Biochemist: The target is a DUF1840 domain-containing protein from Sutterellaceae: MALIEFRSKAAAGFYMMPASFSQVCKVWGRGYSEQGSIPPEDLPDLITRLEAAVKLEKERLAEEKRQQELEEKQSSRYLSYAEEDEREKKRTEAAQRVPFSVRVYPLLEMMKKSQDAGVSIMWGVP

The starting design is a 73-residue minibinder: SLREEFYGAVERASALVAMGRGEGPEAELVAEHLAELFARMSPAQLEESKKYSSPPLRPVFDRAFELLREMQQ

In silico complex, binder last:
């Protein structure tokens, strides 16, 4: 398994892991392929889809944080040692995850620039 | 695996560069991570990894190799 390289005349190239791009393909409603292209006329719809998924993720993460803070406040007077340890592990794991919005940022920027310039996006295995 | 850790680091470097953060503390941490990974690579793996040092990522890769040399002295 190798990185996917994205290229466009309108933006600097970048790399994305296949797992990250597979997630993008699901958002776009397209099958995953290690090689392909997007003509500029398709970009507006695909940008809208990706932006909506990013917004939804940000809203979900914010709600999860709010719910965890409420649970901690409601139970803050009494937690077992094991419960505190498990909560800290979850917090650490969440802090180490790179959210989808960050992982797709270079692609979203390339799509917007390519739309504006009227050029295609291409990808493949380098 | 070493390969997966490397690919993750390259993806992160790409994201940082695209966000205009290709120089600074976040990029330095990625370069340190890459240096540690390079130290674990065989010569063949290291040569293969250099193909990902595209022009946008070259400063991060150059920094990682600089750090690697320092670690090995």
């Amino acid at each position: 398994m190798a990185l996917i390289e994205f290229r466009s005349k309108a933006a600097a190239g970048f790399y994305m892991m296949p797992a990250s791009f597979s997630q993008v393909c699901k958002v776009w409603g397209r099958g995953y392929s290690e090689q392909g292209s997007i003509p500029p006329e398709d970009l507006p719809d695909l940008i809208t889809r990706l932006e909506a998924a990013v917004k939804l993720e940000k809203e979900r993460l914010a709600e999860e944080k709010r719910q965890q803070e409420l649970e901690e406040k409601q139970s803050s007077r009494y937690l077992s040692y094991a419960e505190e340890d498990e909560r800290e592990k979850k917090r650490t794991e969440a802090a180490q995850r790179v959210p989808f919005s960050v992982r797709v940022y270079p692609l979203l920027e390339m799509m917007k620039k390519s739309q504006d310039a009227g050029v295609s996006i291409m990808w493949g295995v380098p | 695996s070493l390969r997966e850790e490397f690919y993750g680091a390259v993806e992160r470097a790409s994201a940082l560069v695209a966000m205009g953060r290709g120089e600074g503390p976040e990029a330095e941490l990625v370069a340190e991570h890459l240096a540690e990974l390079f130290a674990r690579m065989s010569p063949a793996q290291l040569e293969e990894s250099k193909k990902y040092s595209s022009p946008p990522l070259r400063p991060v890769f150059d920094r990682a190799f600089e750090l690697l040399r320092e670690m090995q002295q």

Where do they meet?

Structural biologist: Mostly along the binder's first helix. Its Y7, V10, E11 and S14 lie against the target's N-terminal loop and the strand around Y15, while its A15, A18 and M19 meet a target helix bearing V102, Y105 and P106. Binder Y52 and L57, from the third and fourth helices, also touch target Y15. All these structures are computed, so every effect on binding is a prediction rather than a measurement.

Biochemist: Call the best design so far the parent. The first step is Y7→I, replacing a ring that rests on target A2, L3 and M17. Does this variant hold on more tightly?

Structural biologist: Seemingly not; its predicted grip loosens greatly. It has no reliable placement on the target, perhaps because isoleucine cannot span the patch that tyrosine covers.

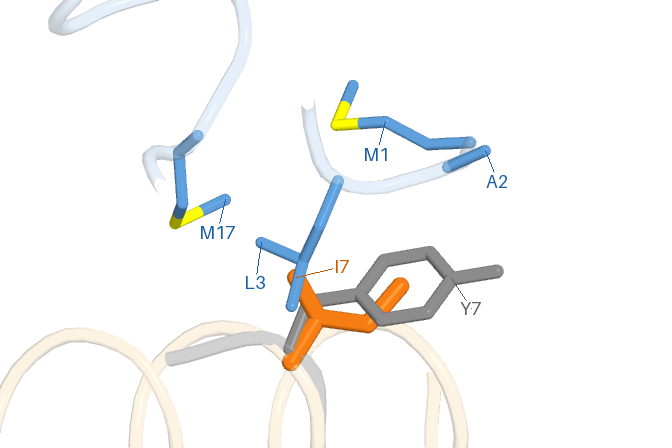
Binder Y7→I, with the old side chain in gray, the new one in orange, and target M1, A2, L3 and M17 in blue. Dashes in these pictures mark polar contacts in a single prediction; only those that persist from model to model count as bonds in the text.

Biochemist: Binder P56 grazes target A12 and G13, and L57 leans on target Y15. Suppose P56→V and L57→F were present. Would this be a poorer binder?

Structural biologist: Yes, a poorer one by prediction. V56 only brushes target G13, and F57 still meets Y15, while binder A18 loses target Y105. The added bulk may tilt the binder, though neither replacement is tested alone.

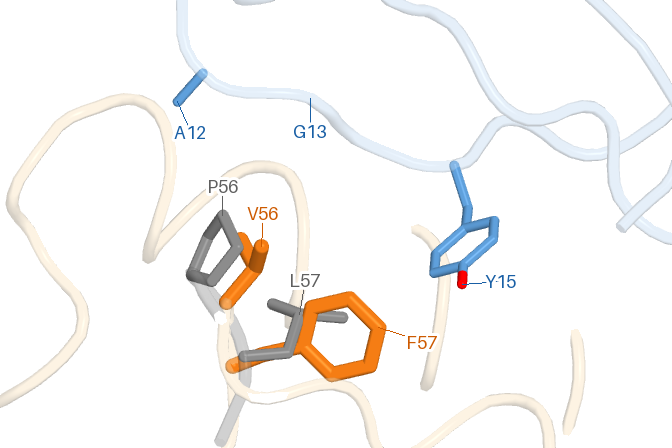
Binder P56→V and L57→F beside target A12, G13 and Y15.

Biochemist: How do M19→L and Y52→L together compare with the parent?

Structural biologist: Binder M19 touches target Y105, and Y52 reaches target L3, Y15 and P126. The variant probably underperforms. L19 keeps its partner, but L52 retains only Y15, and binder Y7 loses target A2. Leucine may be too short to do the work of the ring at 52.

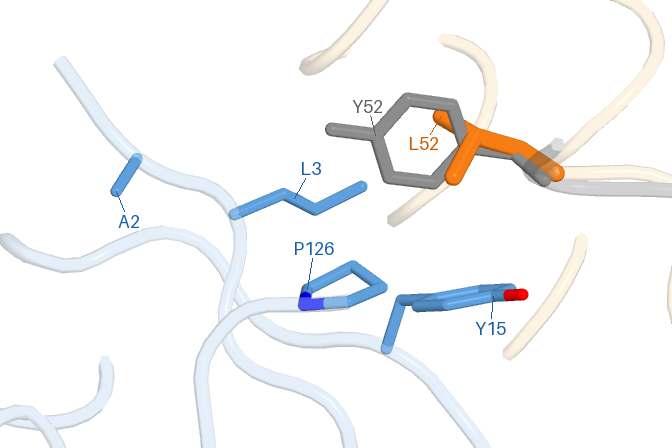
Binder Y52→L with target A2, L3, Y15 and P126.

Biochemist: Back to the tyrosine on target A2, L3 and M17. Does Y7→V tighten the hold?

Structural biologist: Apparently not; the modelled hold is far weaker. No dependable bound arrangement emerges. As with isoleucine, a short, branched side chain seems a poor substitute for a broad ring.

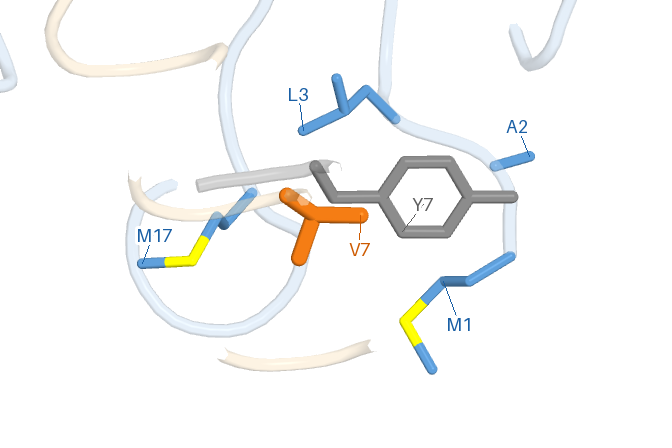
Binder Y7→V near target M1, A2, L3 and M17.

Biochemist: Suppose S14→N, L29→E and E36→R were present. Would binding suffer?

Structural biologist: Binder S14 hydrogen-bonds to the backbone of target Y15, while L29 and E36, in the second helix, have no lasting target contact. Yes, binding is predicted to suffer. N14 keeps the bond and adds contact with target F14, and the other two stay off the interface, so the contacts don't explain the decline.

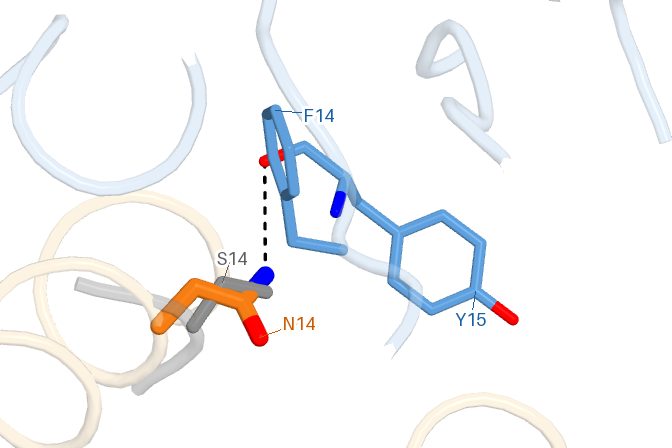
Binder S14→N beside target F14 and Y15.

Biochemist: Evaluate Y7→T, which puts a small polar residue where the ring covers target A2, L3 and M17.

Structural biologist: It probably underperforms the parent. T7 touches only L3; binder R3 picks up target M1, and binder A18 loses target Y105. Lost coverage fits all three replacements at 7, though it doesn't explain why threonine costs less.

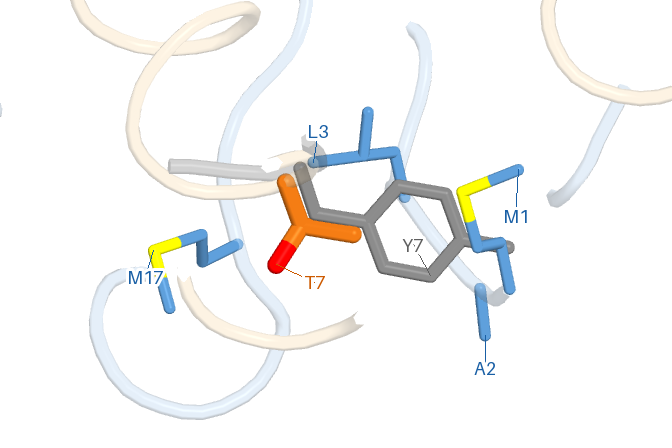
Binder Y7→T with target M1, A2, L3 and M17.

Biochemist: Binder M19 lies against target Y105. Does the M19→I variant grip more tightly?

Structural biologist: Seemingly not; its computed grip loosens. I19 still touches Y105, but binder A18 no longer does. Branching near the backbone may fit that ring less well than flexible methionine.

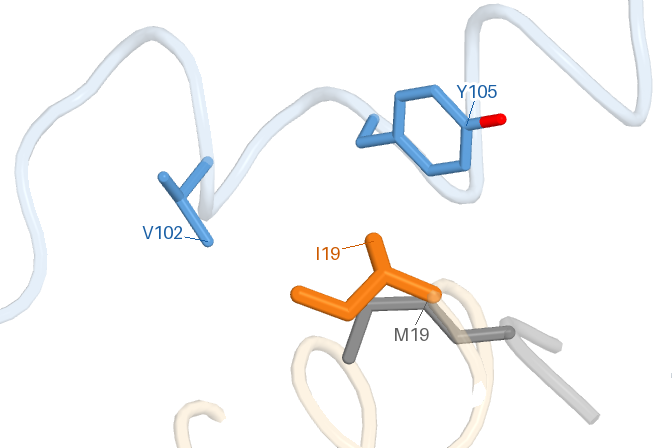
Binder M19→I near target V102 and Y105.

Biochemist: Binder E4, early in the first helix, just skims target M17. Would reversing its charge with E4→K make a poorer binder?

Structural biologist: No, it is predicted to be about as good as before. Both K4 and Y7 gain contact with target M1, but a chain end is often mobile and may offer little. The starting design remains the parent.

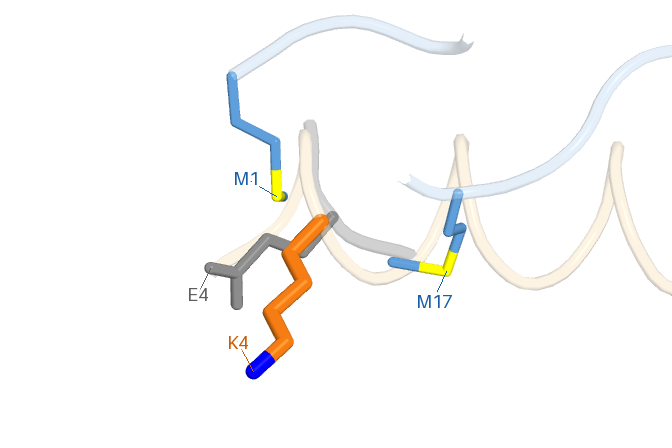
Binder E4→K beside target M1 and M17.

Biochemist: How does R12→K with A18→L compare?

Structural biologist: Binder R12 lightly touches target V98 and V102, and A18 sits against target Y105 and P106. The pair probably falls short of the parent, and its position on the target is uncertain. Leucine may crowd a spot suited to alanine, but the lysine could also contribute.

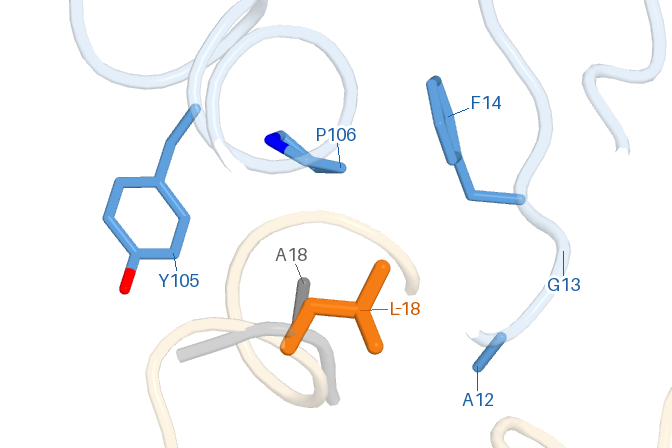
Binder A18→L among target F14, Y105 and P106.

Biochemist: Binder L16 has no consistent partner, and P56 only grazes target A12 and G13. Does a variant with L16→Y and P56→I hold on more tightly?

Structural biologist: Seemingly yes; predicted binding improves, and both replacements enter the parent. Y16 reaches target V102, and I56 settles against target A12. Either could help by burying more nonpolar surface at the edge of the site.

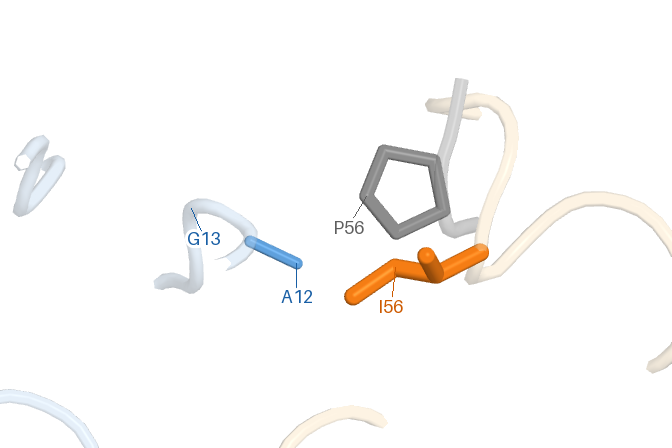
Binder P56→I beside target A12 and G13.

Biochemist: Suppose S14→T and M19→R were added, changing the hydrogen-bond partner of target Y15 and the methionine on target Y105. Would it be a poorer binder?

Structural biologist: Yes, a far poorer one in the prediction. T14 touches target F14 and P106 but lacks the backbone bond. R19 stays on Y105, and binder L57 loses target Y15. Weaker attachment to the strand is a plausible cause, though arginine may share the blame.

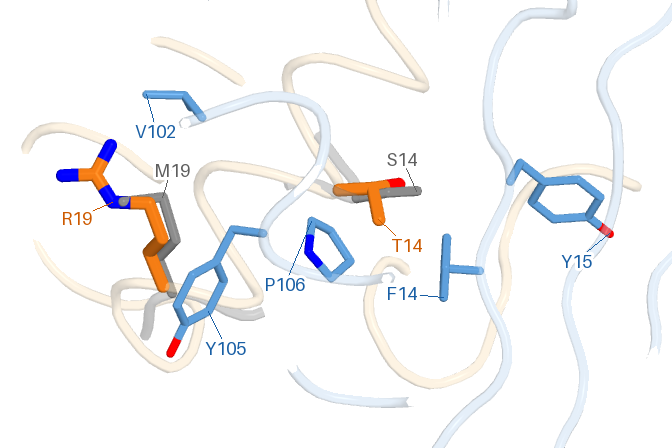
Binder S14→T and M19→R with target F14, Y15, Y105 and P106.

Biochemist: Evaluate E11→D, A15→R and Y52→E together.

Structural biologist: Binder E11 lies against target M16, M17 and R103, hydrogen-bonding to S20 and the M17 backbone. In this parent, A15 touches target V102, and Y52 covers target L3 and Y15. The variant probably underperforms by a wide margin, with no trustworthy docking. Aspartate may fall short of those bonds, arginine may crowd the target helix, and glutamate brings charge to a largely nonpolar patch; their shares cannot be separated.

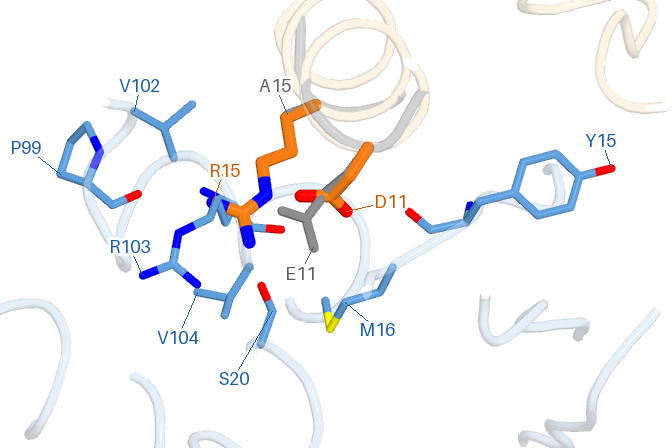
Binder E11→D and A15→R, laid onto the parent's pose, near target M16, S20, V102 and R103.

Biochemist: Binder R12 now rests on target V98. Does R12→Y strengthen the grip?

Structural biologist: Seemingly not; the predicted grip loosens sharply. Y12 keeps V98, but binder Y16, A18 and I56 lose target V102, Y105 and A12, respectively. Accommodating the rigid ring may shift the whole binder.

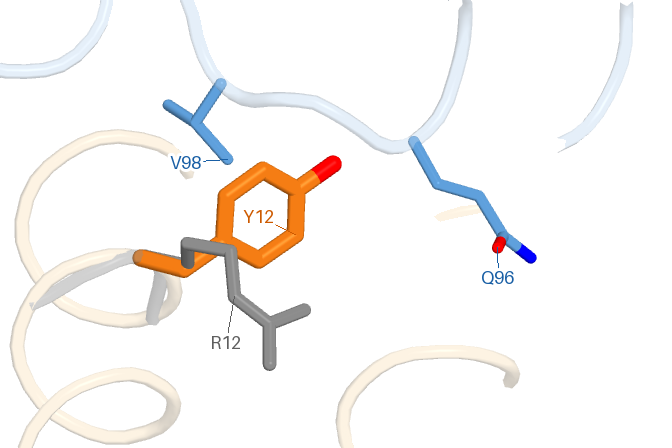
Binder R12→Y near target Q96 and V98.

Biochemist: Suppose R3→F, V10→I and E11→W were present. Would binding be poorer?

Structural biologist: Binder R3 brushes target M1, V10 nestles against target L3 and Y15, and E11 bonds to target M17 and S20. Yes, it is expected to be much poorer, and no convincing complex forms. Tryptophan cannot accept hydrogen bonds as glutamate does, a likely cost, though the other replacements may matter too.

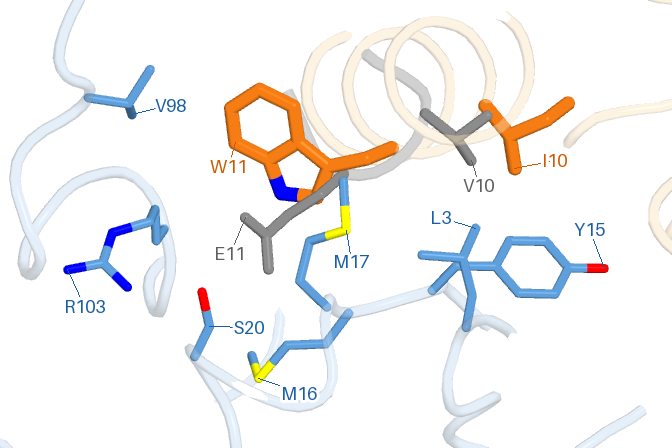
Binder V10→I and E11→W among target L3, Y15, M17, S20 and R103.

Biochemist: Binder S14 bonds to the target Y15 backbone, A15 touches target V102, and E36 is off the interface. How do S14→D, A15→V and E36→D fare?

Structural biologist: Together they probably outperform the parent, and all are carried forward. D14 keeps the backbone bond and adds target F14, while V15 reaches target V102, R103 and P106. D36 has no stable contact, and binder Y16 loses V102. Valine plausibly fills space against the helix while aspartate holds the strand, but neither earns the credit alone.

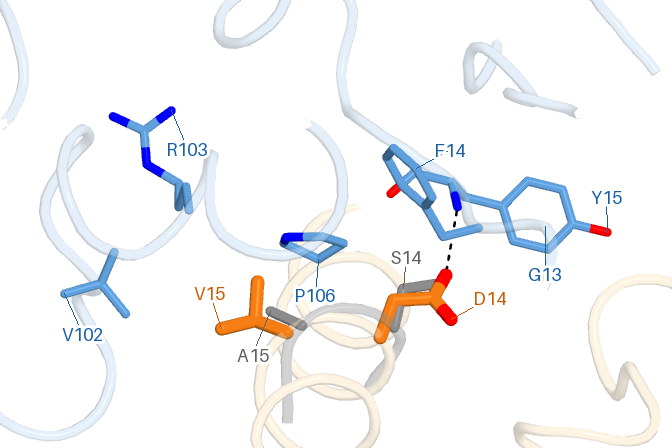
Binder S14→D and A15→V with target F14, Y15, V102, R103 and P106.

Biochemist: Binder Y16 now merely skims target V98. Does the Y16→R variant hold on more tightly?

Structural biologist: Apparently not; its modelled hold is much weaker. R16 finds no lasting partner, and binder E4 loses a contact it has with target M1 in this parent. Those small changes don't account for so large a drop.

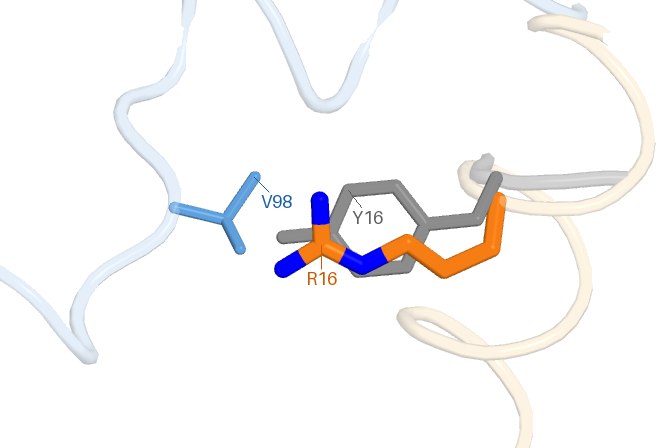
Binder Y16→R near target V98.

Biochemist: Binder E4 touches target M1, A18 touches target Y105 and P106, and M19 shares Y105. Would E4→M, A18→I and M19→I make a poorer binder?

Structural biologist: Yes, a far poorer one, as computed. Each new residue keeps those partners, and binder Y7 loses target M1, so the contacts say little. M19→I is unfavorable alone in the starting design, and a bulky neighbor at 18 may add strain.

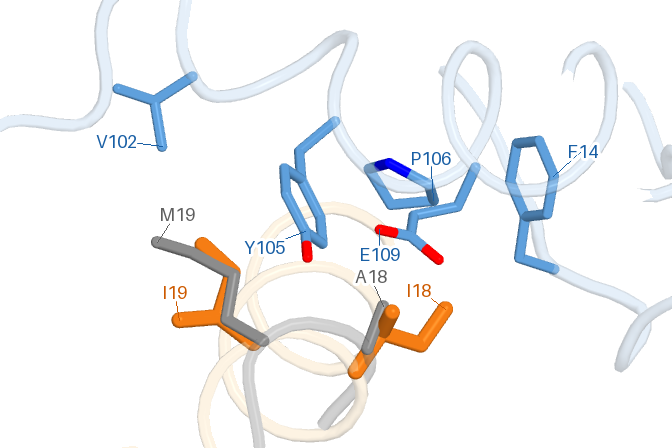
Binder A18→I and M19→I with target F14, V102, Y105, P106 and E109.

Biochemist: Binder I56 sits on target A12. Evaluate I56→P, which restores the original residue.

Structural biologist: It probably outperforms the parent and takes its place. P56 only grazes target A12 and G13, so added contact isn't the reason; proline may favor the local backbone shape. This hints that L16→Y drives the earlier joint gain, although the surrounding sequence now differs.

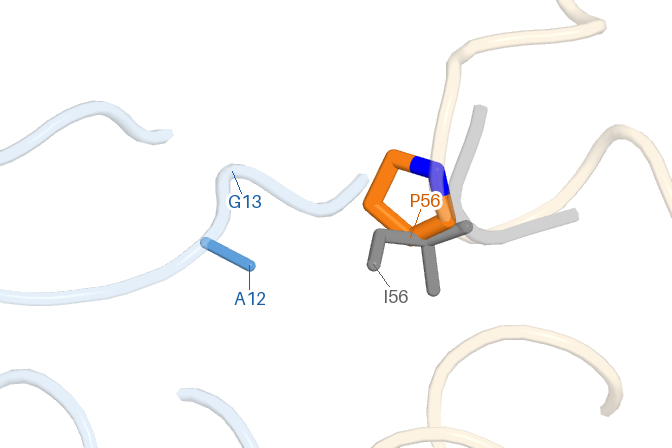
Binder I56→P beside target A12 and G13.

Biochemist: Binder E11 bonds to target M17 and S20, while D14 touches target F14 and bonds to Y15. Does E11→D with D14→N tighten the grip?

Structural biologist: Seemingly not; the predicted grip loosens greatly, leaving no reliable placement. Asparagine at 14 can make the backbone bond, as an earlier step shows, so I suspect the shortened side chain at 11, although the pair doesn't isolate it.

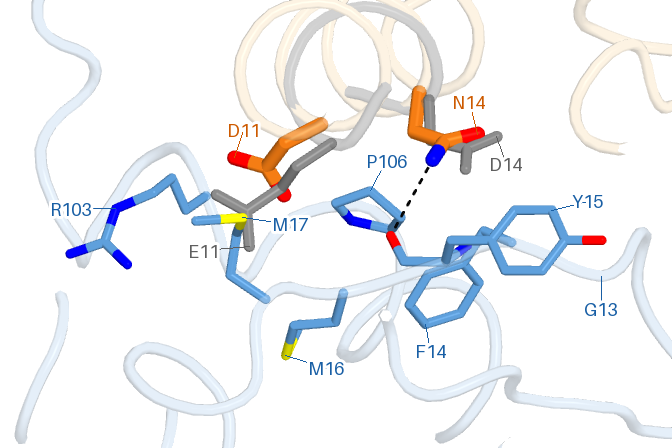
Binder E11→D and D14→N among target F14, Y15, M16, M17 and R103.

Biochemist: Which design comes out best overall?

Structural biologist: The one carrying S14→D, A15→V, L16→Y and E36→D. It is predicted to bind far better than the start, with a confidently modelled interface. Its sequence is: SLREEFYGAVERADVYVAMGRGEGPEAELVAEHLADLFARMSPAQLEESKKYSSPPLRPVFDRAFELLREMQQ

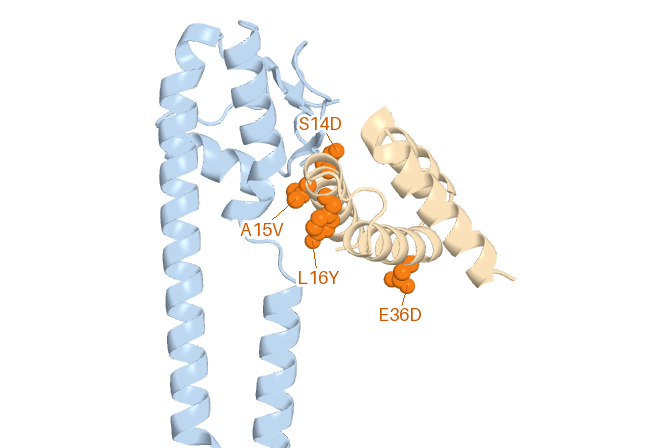
The final complex, with the target in pale blue, the binder in pale orange, and side chains that differ from the start as orange spheres.

Biochemist: So what does this target want from a binder?

Structural biologist: The predictions favor a helix that hydrogen-bonds to the target's exposed backbone, with close packing on both sides. At the center, they favor glutamate at binder position 11, long enough to reach target M17 and S20, and a small polar residue at 14, aspartate in the best design, that bonds to the Y15 backbone.

On one side, they favor tyrosine at 7 across target A2, L3 and M17, with binder V10, Y52 and L57 gathered around target Y15. On the other, the target helix seems to suit compact valine at 15, small alanine at 18 and flexible methionine at 19. At the rim, binder R12, Y16 and P56 are preferred despite their modest contacts.

Single replacements argue against short, branched residues at 7, tyrosine at 12, arginine at 16 and isoleucine at 19 or 56. Less certainly, because the evidence comes from combined replacements, the predictions discourage shortening or enlarging 11, losing the backbone bond at 14, adding bulk at 18 and removing the ring at 52.